The target is a nuclear transport factor 2 family protein from Xanthomonadaceae.

Target sequence: MKAATIRSKVEIFFKRYTATYARAMADKPGVDKAVSDAFADYFVESGPGGVHGGKNGLVFRFMARRGFSRYRRIGVQSMEISRLEVTPLQDGQHAMAQVTWDSRTVRKADGRLVRIVFDHTYFLTLVGGKPRIFAYVATDEEAILRRHRLI

Starting nanobody, numbered sequentially along the chain: EVQLLESGGGEVQPGGSLRLSCAASGFTISKQFMSWYRQAPGKQREWVSTITPNGNTYYAESVKGRFTISRDNAKNTLYLQMSSLRAEDTAVYYCATQRFPERPYSNSYAIIYWGQGTLVTVKP

Here is the predicted structure of the unmutated complex.
Amino acid sequence: MKAATIRSKVEIFFKRYTATYARAMADKPGVDKAVSDAFADYFVESGPGGVHGGKNGLVFRFMARRGFSRYRRIGVQSMEISRLEVTPLQDGQHAMAQVTWDSRTVRKADGRLVRIVFDHTYFLTLVGGKPRIFAYVATDEEAILRRHRLI
Amino acid sequence: EVQLLESGGGEVQPGGSLRLSCAASGFTISKQFMSWYRQAPGKQREWVSTITPNGNTYYAESVKGRFTISRDNAKNTLYLQMSSLRAEDTAVYYCATQRFPERPYSNSYAIIYWGQGTLVTVKP
Repeated sequence: MKAATIRSKVEIFFKRYTATYARAMADKPGVDKAVSDAFADYFVESGPGGVHGGKNGLVFRFMARRGFSRYRRIGVQSMEISRLEVTPLQDGQHAMAQVTWDSRTVRKADGRLVRIVFDHTYFLTLVGGKPRIFAYVATDEEAILRRHRLI
Repeated sequence: EVQLLESGGGEVQPGGSLRLSCAASGFTISKQFMSWYRQAPGKQREWVSTITPNGNTYYAESVKGRFTISRDNAKNTLYLQMSSLRAEDTAVYYCATQRFPERPYSNSYAIIYWGQGTLVTVKP
């Protein structure tokens, strides 16, 4: 697959993925399945707590629902991508995506509207034609949220 | 220029009700985060309620279930319906809007624009 085609497919993927987060913040139905459909059958995450891998199954879908519910309880209004950088890999079947998430949250303690930015690096497979996340590296979101008294 | 004008304050007996209004000009309230704050004598200004552009509402724990924030987009007016009023609700109530600077590149806080306030007194 040519590099330009990979970039285009991954850009469309993250547009769809961002729209899923918008539906999640609005508590729309079917969001957990839409998140699951964005991931490979097995995937790995790494963050401040270390490396963890798992199957993309019912447990993951339940955890995604819990995660979105938590964002809503914190007061998250939106999760949008403010920067996307796609790097196609040499094999023509994989890509790296550097993503900056921009969230806007009403801090419940004092009603302040706060913008919080998180950087994530995603690795996607296009084997089978459809982009799917098989690994990602996340920043310490918890530390940032605590620094701004959002948790 | 952002202008917020509160009205509807007054004296009320415990358990009574009042509706506050906030006429906004210089911007469209349906596109902004709109809030009520209050300040009791000798105390810091505290958040009361927020309505978001999407119509989601949030309340401070002390007023939840008693106060209702709403808006009339055709009149560009924000409301606070207050019920089951208590002595501790006595305060100057402020309408507010929150806006991010045009070029925020990092973690940032929205700027708060204030009205002049309207006094609510709940009699002992």

All structures and outcomes here are computed, so each verdict reflects a predicted interface rather than a measured affinity.

## Variant 1: position 100

F to Y at position 100, in CDR3, scores below the starting design. Binder F100 rests against target R104, L113, V114 and R115. The tyrosine variant cannot be placed reliably, so what the added hydroxyl does is unclear.

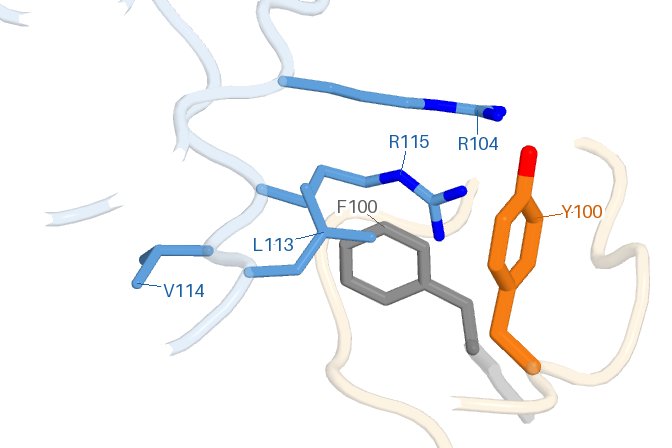
F to Y at position 100, overlaid on the earlier pose, with the old side chain gray, the new one orange and target R104, L113, V114 and R115 blue. Here and below, any dashes link polar atoms that lie close in one sampled model; only those that persist from model to model count as bonds in the text.

## Variant 2: positions 98 and 108

Q to M at position 98 with S to G at position 108 underperforms the start in silico. Binder Q98 hydrogen-bonds to the backbone of target G111 and L113, while binder S108 pairs backbones with target R115. Methionine lacks the amide and glycine may loosen the loop, but no dependable pose shows which matters.

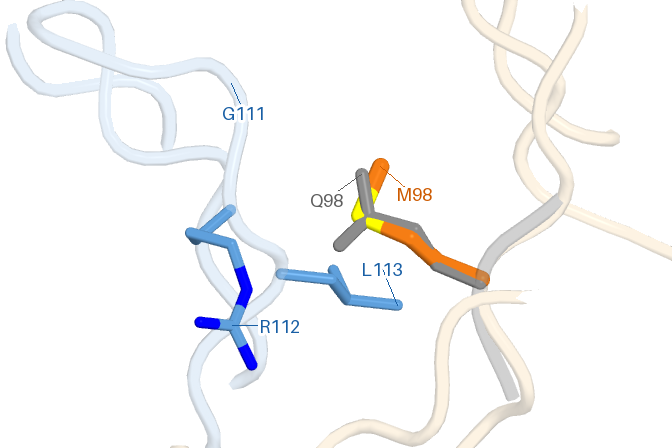
Q to M at position 98, overlaid on the earlier pose beside target G111, R112 and L113.

## Variant 3: positions 104 and 108

With P to I at position 104 and S to W at position 108, predicted affinity decreases from the start. Both original residues contact target R115. Lost proline rigidity or added bulk could disturb the loop, though the variant's placement is uncertain.

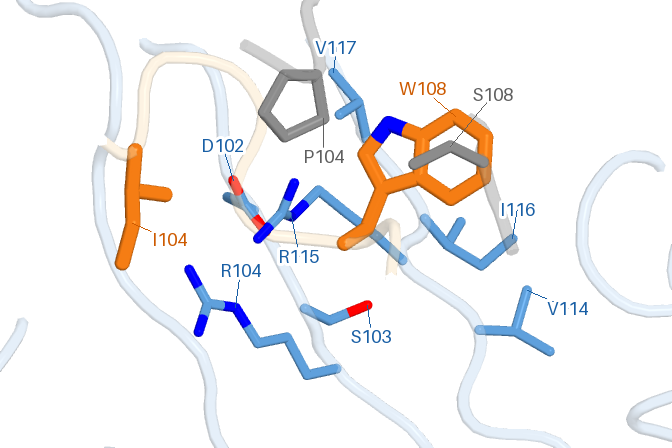
P to I at position 104 and S to W at position 108, overlaid on the earlier pose near target R104 and V114 to V117.

## Variant 4: positions 100 and 112

F to W at position 100 plus I to D at position 112 is predicted to impair binding, so the start remains the best design so far. The edits enlarge the ring beside target L113 and put a charge where isoleucine leaned on target R112. Without a trustworthy pose, neither can be singled out.

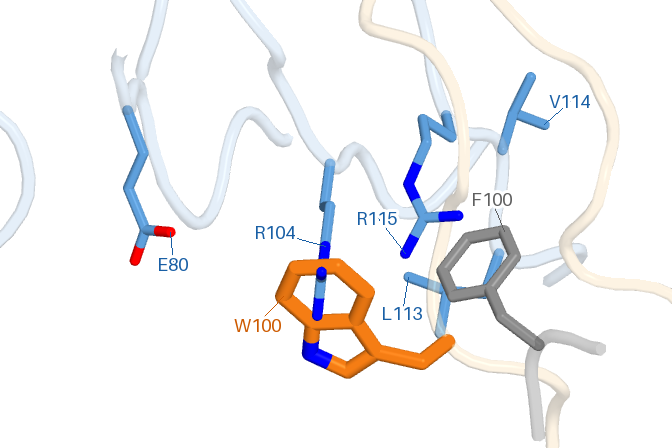
F to W at position 100, overlaid on the earlier pose near target E80, R104, L113 and R115.

## Variant 5: position 106

S to R at position 106 scores above the start and is carried forward. Serine only grazes the target, whereas arginine lies against target V117 and forms a salt bridge with D119. Binder P104 and N107 also gain backbone hydrogen bonds to target R115, suggesting that the longer, charged side chain anchors the surrounding loop.

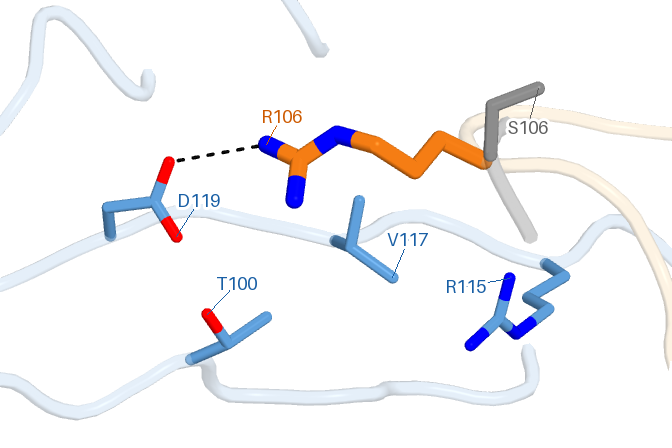
S to R at position 106, with target T100, R115, V117 and D119.

## Variant 6: positions 104 and 107

P to E at position 104 with N to Y at position 107 scores about level with the best design so far and is not kept. Both positions lose their hydrogen bonds to the target, and binder E104 approaches the like charge of target D102. Although binder T52 gains contact with target Q77, the contacts do not readily explain the tie.

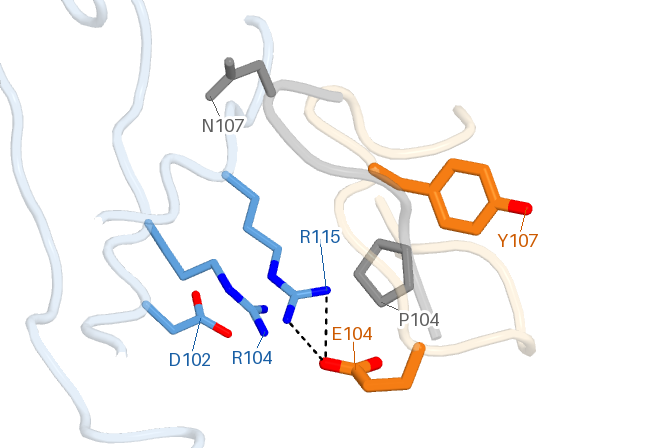
P to E at position 104 and N to Y at position 107 near target D102, R104 and R115, with the old binder overlaid on the new pose.

## Variant 7: position 106

R to V at position 106 lowers predicted affinity, so arginine stays. Valine gives up the salt bridge to target D119 and the packing against V117, and binder N107 loses its hydrogen bonds to the target. A short hydrophobic side chain apparently cannot replace arginine's reach and charge.

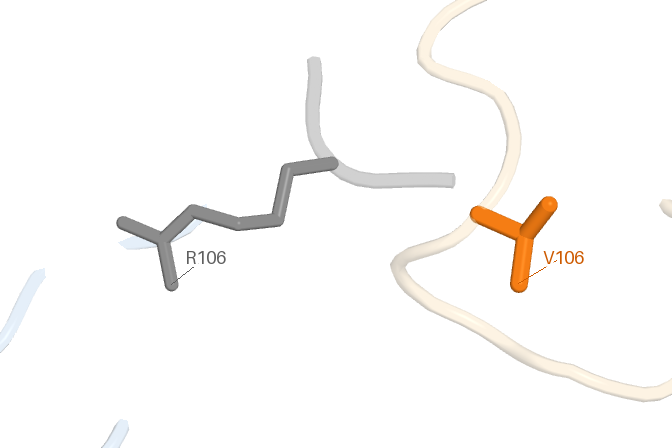
R to V at position 106, with the old binder overlaid on the new pose.

## Variant 8: position 109

Y to E at position 109 outperforms the best design so far in silico and is kept. Tyrosine hydrogen-bonds to target R107 and H148, while glutamate forms salt bridges with target R107 and R112. Matching this basic patch seems to outweigh losing the ring and approaching acidic target D110. Binder Q98 also gains a hydrogen bond to target R112.

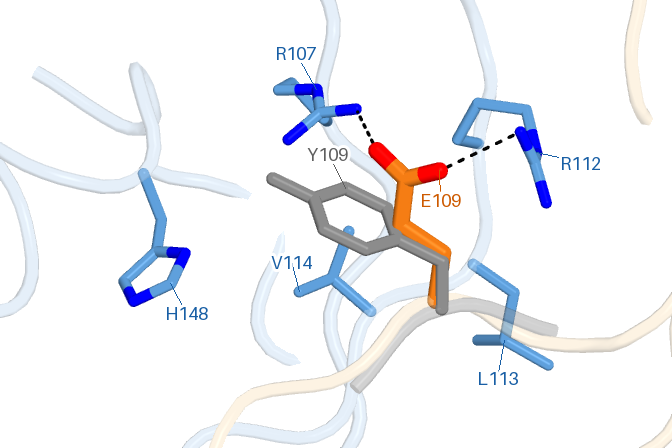
Y to E at position 109, with target R107, R112, V114 and H148.

## Variant 9: positions 98 and 100

Q to M at position 98 with F to Y at position 100 scores far below the best design so far. Methionine keeps glutamine's packing but loses its hydrogen bonds to target G111, R112 and L113. Tyrosine bonds to the backbone of target R115 but loses contact with V114. Either edit could contribute.

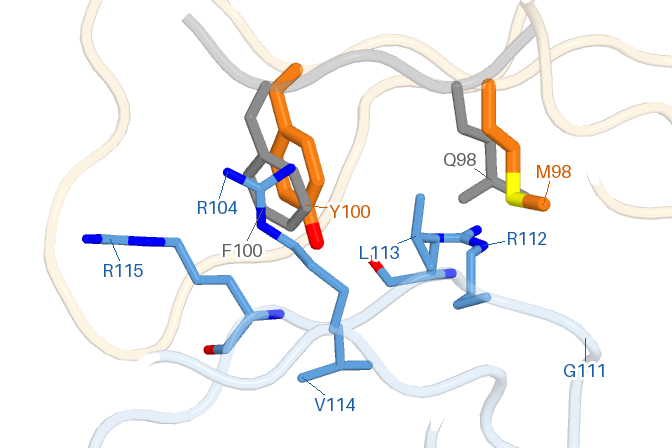
Q to M at position 98 and F to Y at position 100, with target R104 and G111 to R115.

## Variant 10: positions 106 and 108

R to S at position 106 and S to G at position 108 together decrease predicted affinity and are dropped. Glycine preserves the backbone pairing with target R115, but serine no longer reaches target V117 or D119, and binder P104 loses its contacts. This fits a useful role for arginine, though glycine's effect is not isolated.

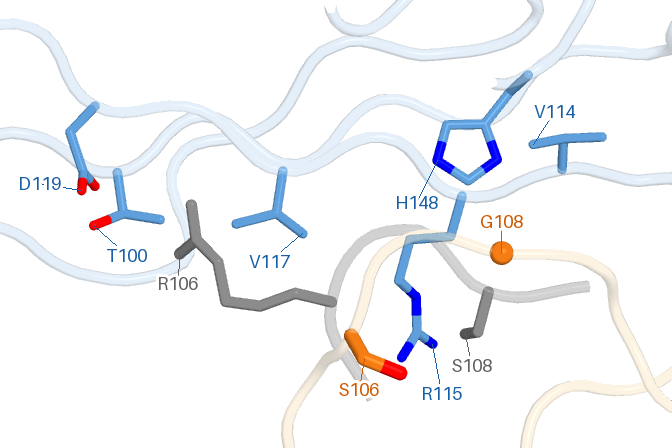
R to S at position 106 and S to G at position 108, with target R115, V117 and D119.

## Variant 11: position 100

F to I at position 100 underperforms in silico and is set aside. Isoleucine still meets target R104, L113 and R115 but misses V114, and binder Q98 loses its hydrogen bond to target R112. A branched side chain probably covers this surface less well than a flat ring.

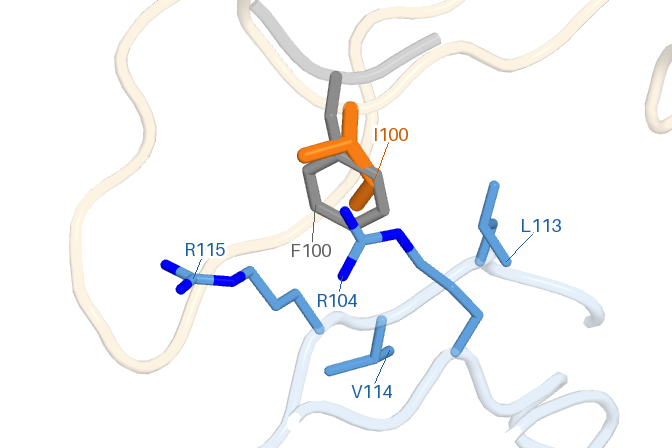
F to I at position 100, with target R104, L113, V114 and R115.

## Variant 12: positions 58 and 110

Y to H at position 58, in CDR2, with A to V at position 110 is predicted to impair binding greatly, and neither is kept. The pose shifts, and binder F33 leaves target Q77, V106 and L113. Histidine loses tyrosine's packing against target V106 and K108, while valine loses alanine's backbone hydrogen bond to target R112. Which edit drives the shift is unresolved.

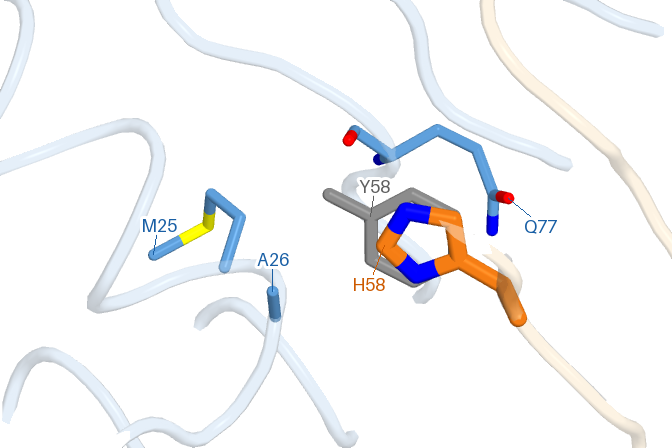
Y to H at position 58 near target M25, A26 and Q77, with the old binder overlaid on the new pose.

## Variant 13: position 100

With F to S at position 100, predicted affinity falls sharply, so phenylalanine stays. Serine hardly reaches the patch the ring covered, and hydrogen bonds from binder Q98 to target R112 and from binder P104 and Y105 to target R115 disappear. The ring may therefore help seat its neighbours.

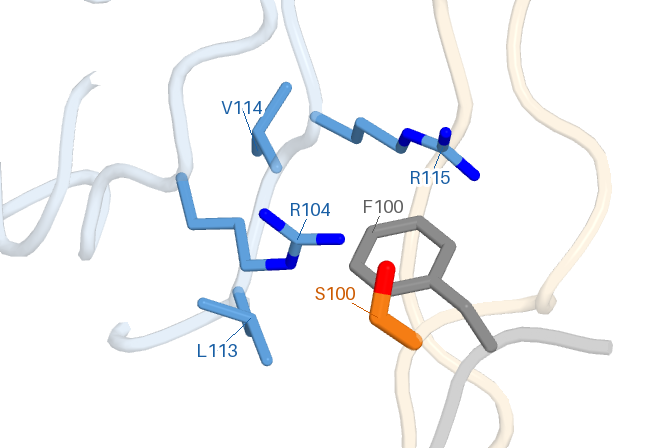
F to S at position 100, with target R104, L113, V114 and R115.

## Variant 14: position 98

Q to W at position 98 scores far below the best design so far. Glutamine hydrogen-bonds to target G111, R112 and L113. A bulky indole is unlikely to reproduce that network, though no reliable pose is available to confirm this.

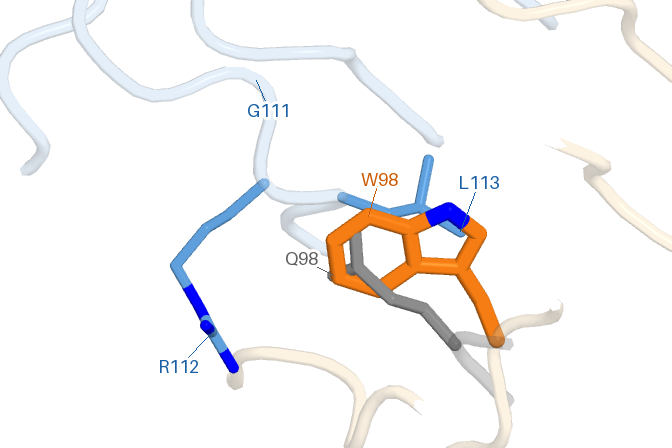
Q to W at position 98, with target G111, R112 and L113.

## Variant 15: position 107

N to Y at position 107 underperforms by a wide margin in silico and is dropped. Tyrosine still touches target I116 and H148 and bonds to target R107, but asparagine's hydrogen bonds to the backbone of target R115 and V117 vanish. Those bonds may matter, yet the same edit was tolerated in variant 6, so its cost seems to depend on the surrounding loop.

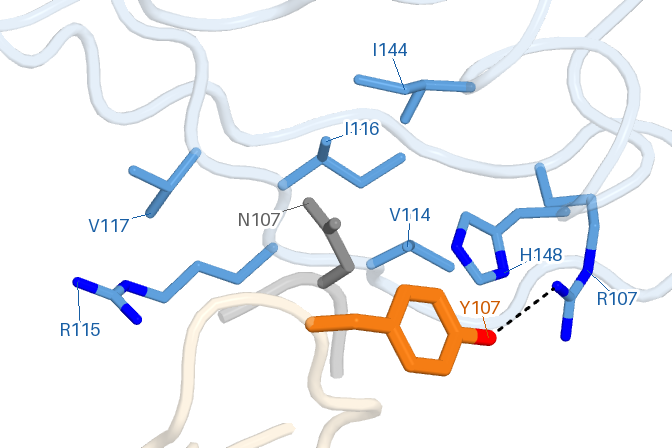
N to Y at position 107, with target R107, V114 to V117 and H148.

## Variant 16: positions 105 and 111

Y to K at position 105 with I to E at position 111 is predicted to improve binding, and both are carried forward. Binder position 105 keeps its backbone hydrogen bond to target R115, and position 111 has no persistent target contact before or after. Binder Y37 gains a hydrogen bond to the backbone of target D110, but the edited residues' own contacts do not explain the gain.

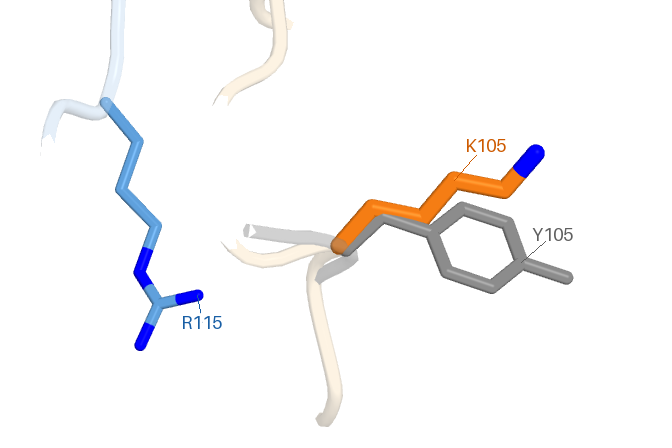
Y to K at position 105, with target R115.

## Variant 17: position 58

Y to G at position 58 leaves predicted affinity about unchanged and is not adopted. Glycine loses the hydrogen bond to target Q77 and the packing against V106 and K108, which suggests these contacts contribute little.

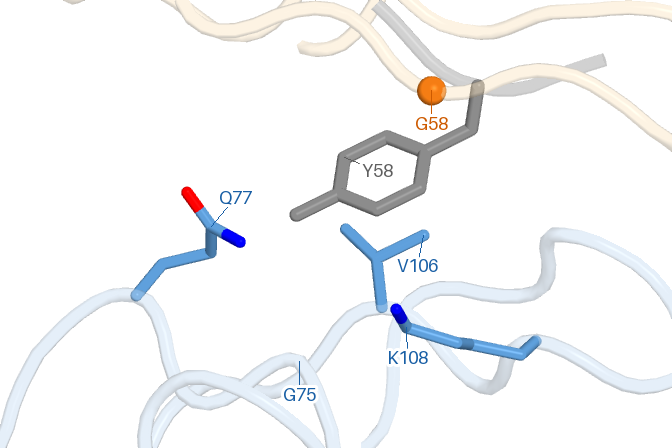
Y to G at position 58, with target G75, Q77, V106 and K108.

## The overall best design

Variant 16 is the best overall, scoring far above the start with a confidently predicted interface. It carries Y to K at position 105, S to R at position 106, Y to E at position 109 and I to E at position 111.

Final sequence: EVQLLESGGGEVQPGGSLRLSCAASGFTISKQFMSWYRQAPGKQREWVSTITPNGNTYYAESVKGRFTISRDNAKNTLYLQMSSLRAEDTAVYYCATQRFPERPKRNSEAEIYWGQGTLVTVKP

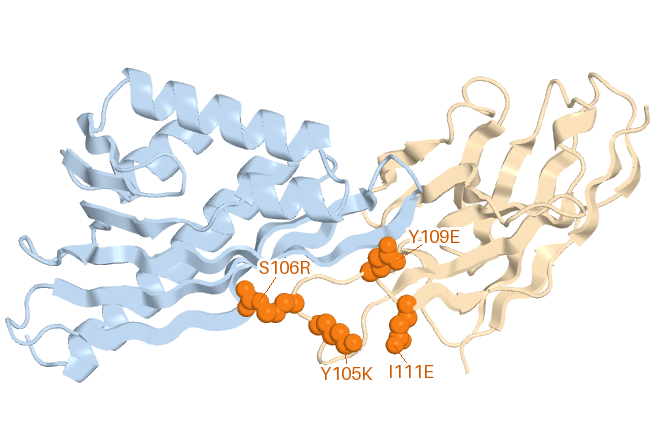
The final complex, with the target pale blue, the binder pale orange and side chains that differ from the start as orange spheres.

## What this target wants

The predictions favor a CDR3 running along the target strand from G111 to D119, with binder S108 and A110 pairing backbones with target R115 and L113. On the binder, they favor glutamine at 98 for hydrogen bonding and phenylalanine at 100 for packing. They also favor matched charges: a long basic side chain at 106 facing target D119, and an acidic one at 109 facing target R107 and R112. Binder K105 and E111 are supported only as a pair, and the side chain at 58 appears dispensable.

The predictions argue against replacing binder Q98 or F100, shortening R106, or putting tyrosine at 107 on its own. They also disfavor histidine at 58 combined with valine at 110, and isoleucine at 104 combined with tryptophan at 108.